# Nanobody substitutions against 3-hydroxyacyl-[acyl-carrier-protein] dehydratase

Target, the Lactobacillus 3-hydroxyacyl-[acyl-carrier-protein] dehydratase: MPINAAEIQSKLDCQPSLMLLDQVVVLDKDKQIIAQKSVSANEIYFQGHFPNNPVMPGVLLIESMVEAAKLMWDEPDLVLTQVKRGRFREMVKPGMQLTIKVIAKEKYSCQAEVLIAEKKACTADLSFRTE

Starting nanobody and first reference, numbered sequentially: QVQLQESGGGLVQAGGSLRLSCAASGSIDNNFAVDWDRQAPGKQRELVATIFPNGFTAYADSVKGRFTISRDNAKNTVYLQMNSLKPEDTAVYYCNAIEVKGGIVTNNYWGQGTQVTVSS

Co-folded model of the target and the binder:
């Protein structure tokens, strides 16, 4: 059940220039989601001090998981309450394509990962509450 | 608008400890995440640790259990406590403050870096 960038933008009420997910390629509501993000050299978070050595900020890897979880549960207003075992394993750079996988474990609790090809770049366990 | 200044670097023997500070000229409380990155000579920059606006943290595998990131919003300062230092931790350490409002990145600021040298 693919979800395109315009639909993601609408569901998450985010601005197009700051989107962390380009499309959803698998959505099993309340159970799992697989989304994708192509990392462009033009992303706003690559501007600044290191123009010849850009790396995607770690917080944005976690935020991509959060946004995917909101789509999986169809709850755009979820509040992140816990990040357990957050780990950065690979640096994310312009030109890479990210796969964001989130698997529900309990209501508003999930395991999440960001992959570059088949390598895990970031992993975390996330928990949320409703507003 | 926000300026960052790292401090606390220096020379330390392997097994020792250092505490880095990233002081901000403006408020970096509820709207900012802060990363610590490092870059050794001839190496790629690597992400070391992150503290989120809500206080949650994440770490690179290479430093998990040895480094602790924390923040003191009253002082507009983020710290990196580095314990059990190894020669491999030798690098220039940079802080990066990322302003996030409503799940959207609005600003990105970098410090000038502080040198950490770990001797055997």

All structures and binding outcomes here are computational predictions, and none has been measured.

## Step 1: p.Phe56Leu and p.Val100Leu

What do leucines at these CDR2 and CDR3 positions do?

Result: The modelled interface improves, and both enter the reference. Like phenylalanine, Leu56 lies against the target's Leu80–Val83 strand, while binder Asn54 gains a hydrogen bond to the Leu80 backbone. Leu100 grazes target Leu60, where valine had no steady contact. This step cannot separate their contributions.

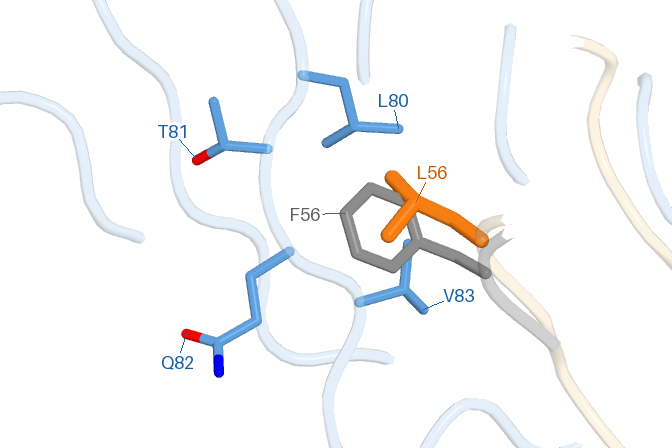
p.Phe56Leu beside target Leu80–Val83, with the old side chain gray, the new orange and target residues blue. Dashes in these pictures mark polar contacts in a single prediction; the discussion ignores those that don't recur across predictions.

## Step 2: p.Asn108Ser

Does a shorter polar side chain matter here in CDR3?

Result: The variant scores about level with the reference, which stays. Serine still touches target Tyr45 but loses asparagine's hydrogen bond to its backbone, suggesting that bond is dispensable.

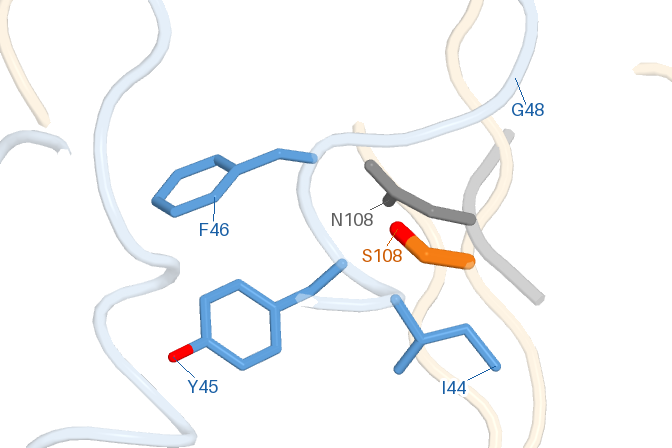
p.Asn108Ser near target Ile44, Tyr45, Phe46 and Gly48.

## Step 3: p.Tyr59Phe

What follows from removing this CDR2 hydroxyl?

Result: The substitution is predicted to improve binding and is kept. Both residues hydrogen-bond backbone to backbone with target Gly86 and Phe88, so the contacts do not explain the gain.

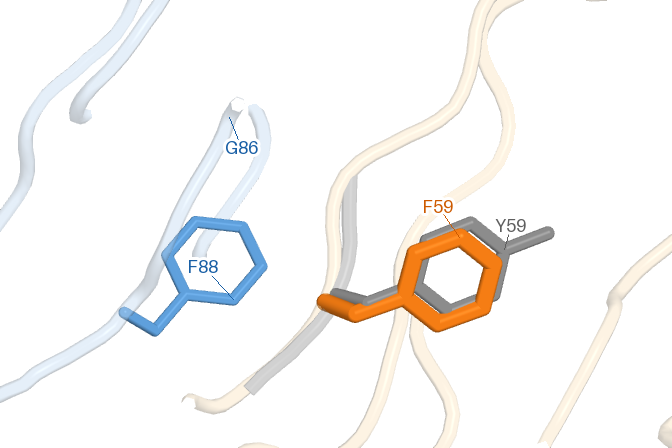
p.Tyr59Phe beside target Gly86 and Phe88.

## Step 4: p.Leu56Tyr

How does a polar aromatic residue fare in CDR2?

Result: It scores below the reference, so leucine stays. Tyrosine adds a hydrogen bond to the target's Thr81 backbone but gives up contact with Leu80, and that nonpolar contact may be worth more.

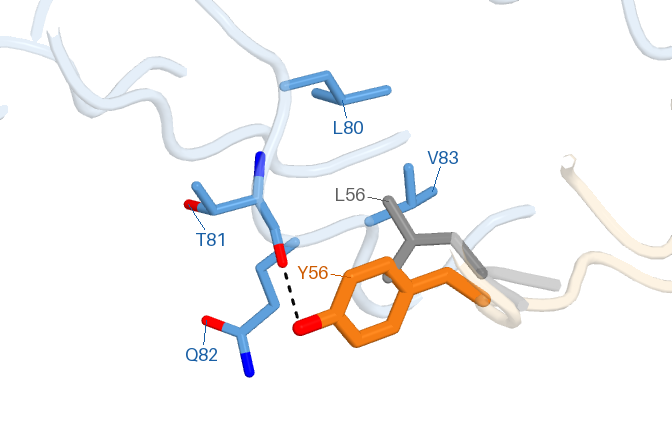
p.Leu56Tyr against target Leu80–Val83.

## Step 5: p.Leu56His

What about a smaller ring at the same position?

Result: The modelled interface deteriorates, and leucine again stays. Histidine makes tyrosine's trade, bonding to target Thr81 and leaving Leu80. This strand seems to prefer an aliphatic partner.

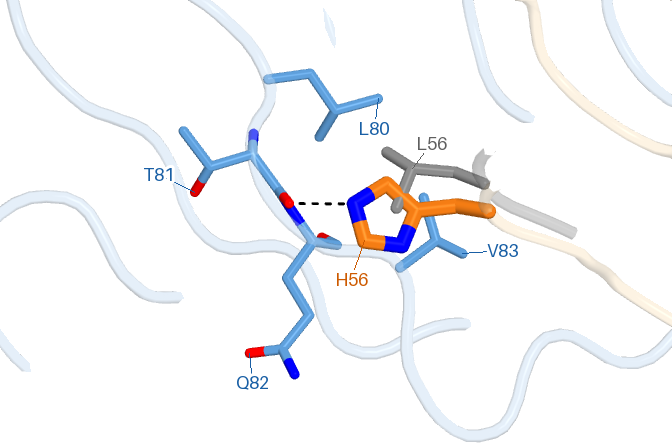
p.Leu56His against target Leu80–Val83.

## Step 6: p.Leu56Lys and p.Ile98Gln

How do a charge in CDR2 and an amide in CDR3 fare together?

Result: The pair scores far below the reference and is dropped. No reliable pose emerges. Leu56 had covered target Leu80–Val83, and Ile98 had met Pro57 and Val59. Polar groups plausibly suit these largely nonpolar patches poorly, though either substitution could be responsible.

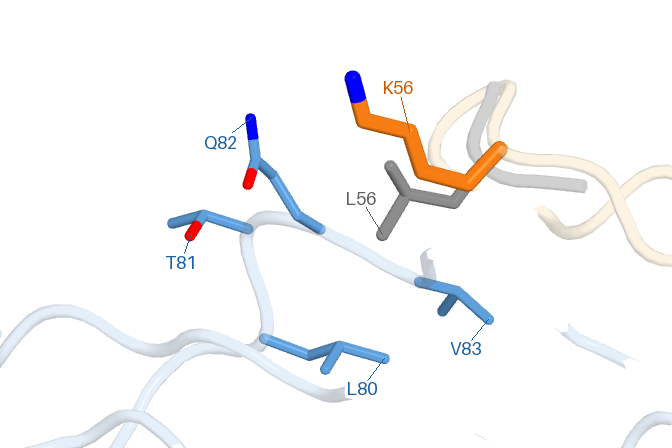
p.Leu56Lys with target Leu80–Val83.

## Step 7: p.Asp35Tyr and p.Thr57Pro

What happens with tyrosine in CDR1 and proline in CDR2?

Result: The pair is predicted to impair binding severely and is discarded. The model cannot place the binder confidently. Asp35 had touched target Pro57 and hydrogen-bonded to the Gly58 backbone, while binder Thr57 only brushed Val83. Tyrosine may crowd its site, or proline may distort CDR2.

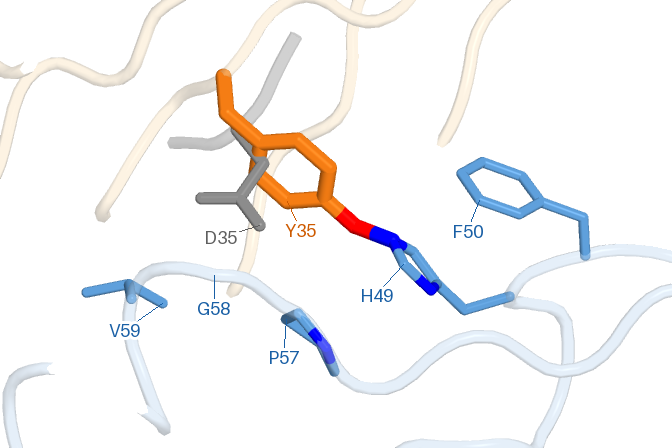
p.Asp35Tyr near target His49, Phe50 and Pro57–Val59.

## Step 8: p.Phe52Leu

What does exchanging this CDR2 ring for a branched chain do?

Result: The variant scores above the reference and replaces it. Leucine keeps the contacts with target Val59 and Ile62 but no longer reaches Glu63, and binder Arg45 gains contact with target Asn53. The smaller residue may fit the helix's nonpolar face better.

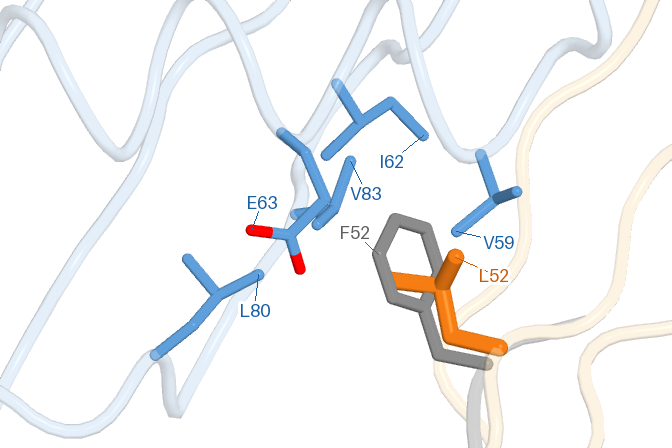
p.Phe52Leu near target Val59, Ile62 and Glu63.

## Step 9: p.Ala33Leu and p.Asn108Arg

How do larger residues in CDR1 and CDR3 fare?

Result: The modelled interface deteriorates sharply, and neither is kept. The pose becomes uncertain. Ala33 had rested against target Val59, and Asn108 had bonded to the Gln47 backbone. Either site may lack room for the added bulk.

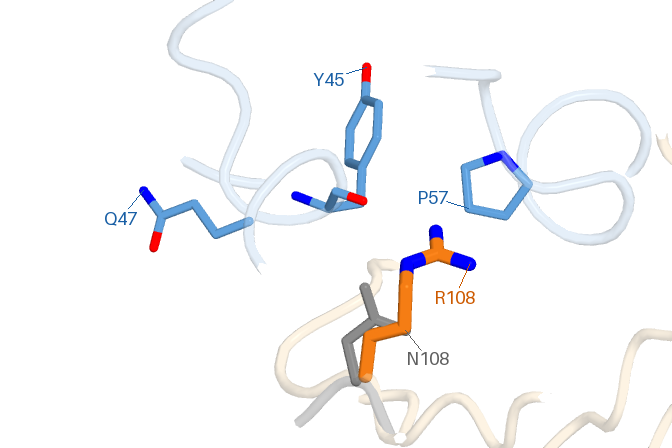
p.Asn108Arg, laid onto the earlier design's pose, near target Tyr45, Gln47 and Pro57.

## Step 10: p.Phe59Tyr and p.Leu100Ile

What if the CDR2 hydroxyl returns alongside a CDR3 isoleucine?

Result: The pair scores below the reference, which stands. Tyr59 retains the backbone bonds to target Gly86 and Phe88. Residue 100 shifts its faint contact from target Val59 and Leu60 to Leu18, and binder Val105 loses target Tyr45. The drop agrees with step 3, but isoleucine may contribute.

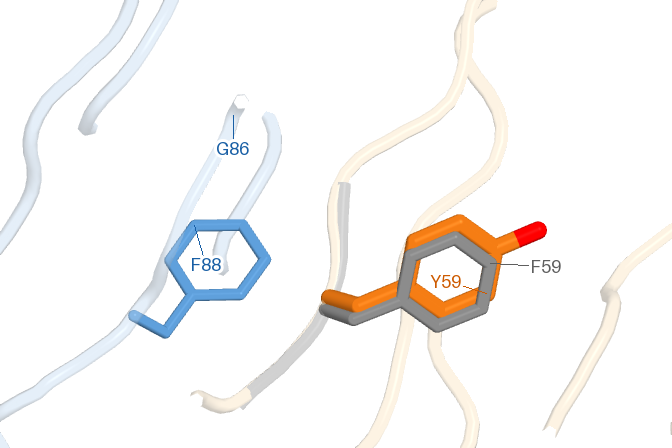
p.Phe59Tyr beside target Gly86 and Phe88.

## Step 11: p.Phe59Trp and p.Gly103Arg

What do tryptophan in CDR2 and arginine in CDR3 bring?

Result: They are predicted to impair binding and are set aside. Trp59 keeps the backbone bonds and adds contact with target Arg87. Where glycine skimmed target Leu18, Arg103 presses against it and forms a salt bridge with Glu67, but also approaches Lys70. Repulsion there may offset the bridge, though tryptophan's share is unknown.

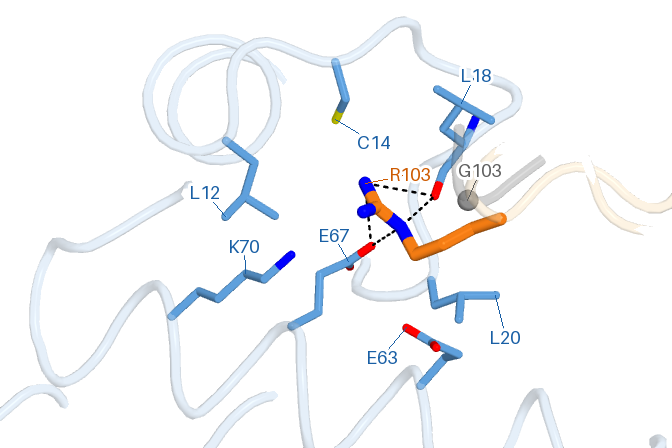
p.Gly103Arg near target Leu18, Glu67 and Lys70.

## Step 12: p.Lys101Arg

Does the type of positive residue matter here in CDR3?

Result: Predicted binding is essentially unchanged, and lysine stays. Neither side chain touches the target consistently, which probably explains the tie.

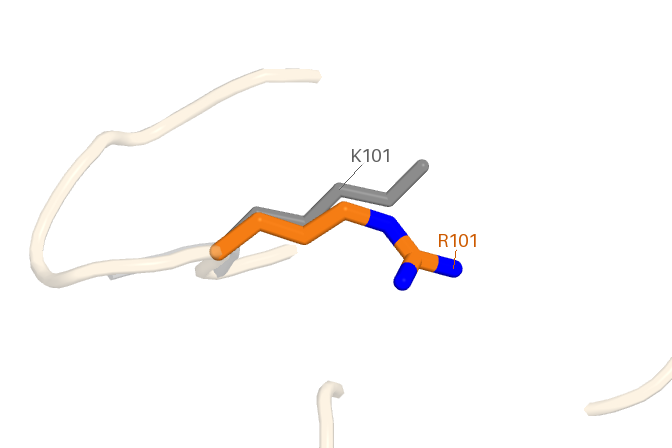
p.Lys101Arg, with no target residue close enough to draw.

## Step 13: p.Phe59Tyr and p.Gly103Ala

How does the CDR2 tyrosine fare with a CDR3 alanine?

Result: The pair scores about even with the reference and is not adopted. Tyr59 preserves the backbone bonds. Ala103 extends glycine's light touch on target Leu18 to Leu20, Leu60, Glu63 and Glu67. Given step 3, alanine may be offsetting a cost from tyrosine.

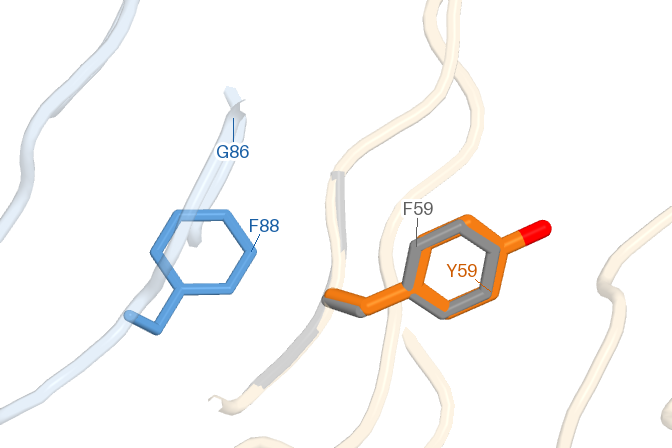
p.Phe59Tyr next to target Gly86 and Phe88.

## Step 14: p.Thr57Ala and p.Ile104Gly

What comes of trimming side chains in CDR2 and CDR3?

Result: The modelled interface improves, and both carry forward. Ala57, like threonine, only brushes target Val83. Gly104 gives up isoleucine's packing against target Gln15 and Leu18, merely grazing Gln15. Binder Gly103 now bonds backbone to backbone with Gln15 and Asp35 bonds to the target's Val59 backbone, although Leu52 loses target Ile62. A more flexible CDR3 may settle better, but neither substitution is tested alone.

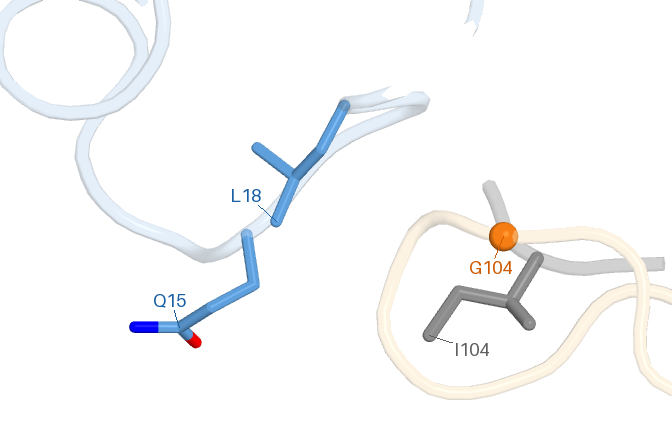
p.Ile104Gly near target Gln15 and Leu18.

## Step 15: p.Lys101Arg

How does this arginine fare beside the altered CDR3 residues?

Result: The modelled interface holds about steady, so the reference stands. Both lysine and arginine still lack a stable target partner.

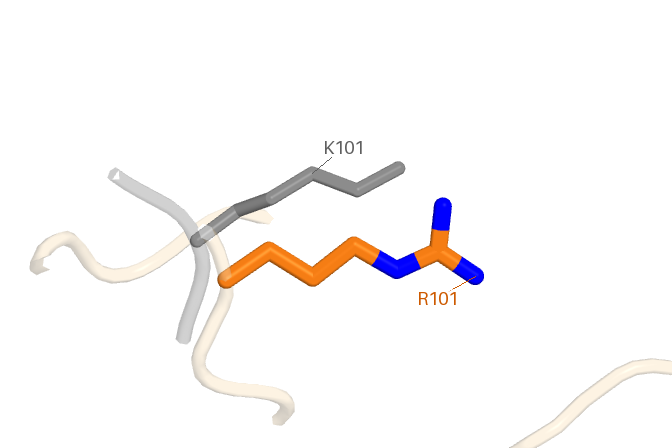
p.Lys101Arg, with no target residue within drawing range.

## Step 16: p.Asn30Ser and p.Gly103Ala

What do serine in CDR1 and alanine in CDR3 do together?

Result: The variant scores above the reference and takes its place. Residue 30 has no steady contact before or after. Ala103 trades glycine's bond to target Gln15 for packing against Leu20, Glu63 and Glu67, and binder Lys101 reaches target Leu18. Hydrogen bonds from binder Asp35 to Val59 and from Asn108 to Tyr45 disappear. The methyl group plausibly fills a small hollow, though serine may also help.

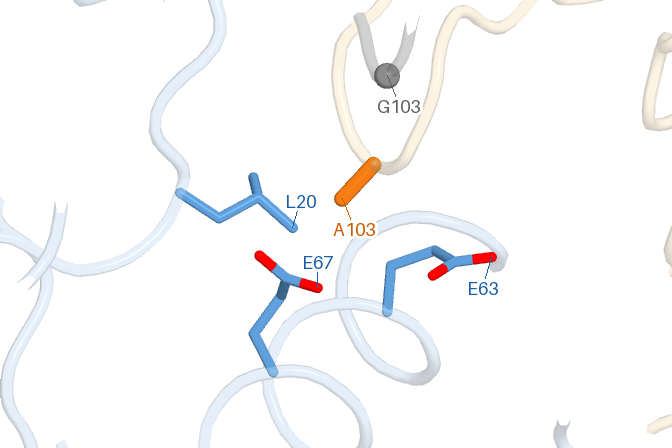
p.Gly103Ala near target Leu20, Glu63 and Glu67, with the old binder laid onto the new pose.

## Step 17: p.Leu56Phe

What happens when the original CDR2 phenylalanine returns?

Result: It scores far below the reference, and leucine remains. The ring touches the same target Leu80–Val83 stretch, but binder Asn54 loses the Leu80 backbone bond gained in step 1, while Asn108 regains its bond to target Tyr45. Leucine's shape may let CDR2 sit more snugly on the strand.

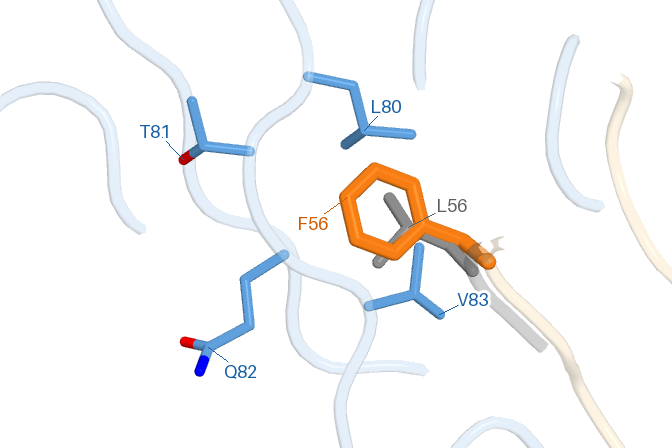
p.Leu56Phe against target Leu80–Val83.

## Step 18: p.Asp35Leu

Can a nonpolar residue of similar size replace this CDR1 aspartate?

Result: Leucine is predicted to impair binding greatly and is rejected. No dependable pose is found. Aspartate touches target Pro57 and accepts a hydrogen bond from the Gly58 backbone. Leucine's side chain cannot make that bond, which likely anchors the interface.

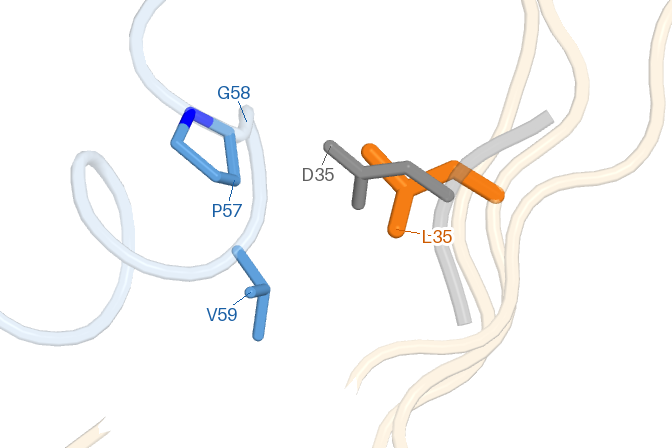
p.Asp35Leu near target Pro57, Gly58 and Val59.

## What this target wants from a binder

The best design comes from step 16. It scores far above the start and has a confidently predicted interface: QVQLQESGGGLVQAGGSLRLSCAASGSIDSNFAVDWDRQAPGKQRELVATILPNGLAAFADSVKGRFTISRDNAKNTVYLQMNSLKPEDTAVYYCNAIELKGAGVTNNYWGQGTQVTVSS

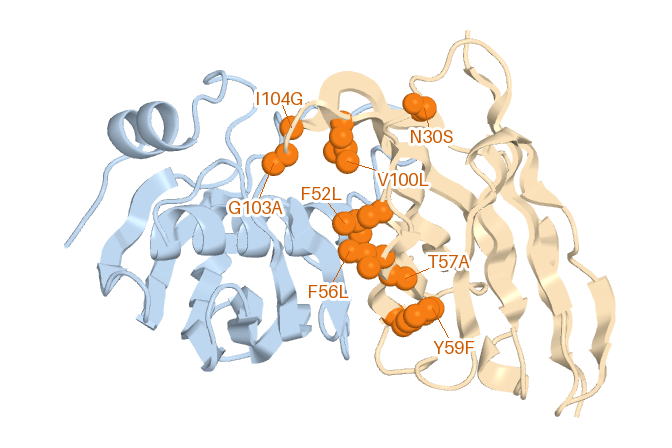
The final complex, with the target pale blue, the binder pale orange and side chains differing from the start as orange spheres.

Around the target's Pro57–Val59, the predictions favor binder Asp35 for its hydrogen bond, with nonpolar Ala33, Leu52 and Ile98 alongside. On the Leu80–Val83 strand they favor Leu56, accompanied by Asn54's bond to Leu80. Binder residue 59 pairs with target Gly86 and Phe88 through its backbone, and phenylalanine does best there. In CDR3, small residues at 103 and 104 are favored, on evidence from paired substitutions.

Positions never varied also carry the modelled interface. Binder Asp61 forms salt bridges with target Arg87 and Arg89, Leu47 and Thr50 meet Phe88, Tyr94 and Trp110 meet Phe50, and Val105 meets Ile44, Tyr45 and Leu60.

The predictions argue against rings at binder position 56 and against replacing Asp35 with a hydrophobic residue. Less certainly, they disfavor lysine at 56, glutamine at 98, proline at 57 and bulk at 33, 103 or 108, all tried only in pairs. An added hydrogen bond or salt bridge does not by itself ensure better predicted binding.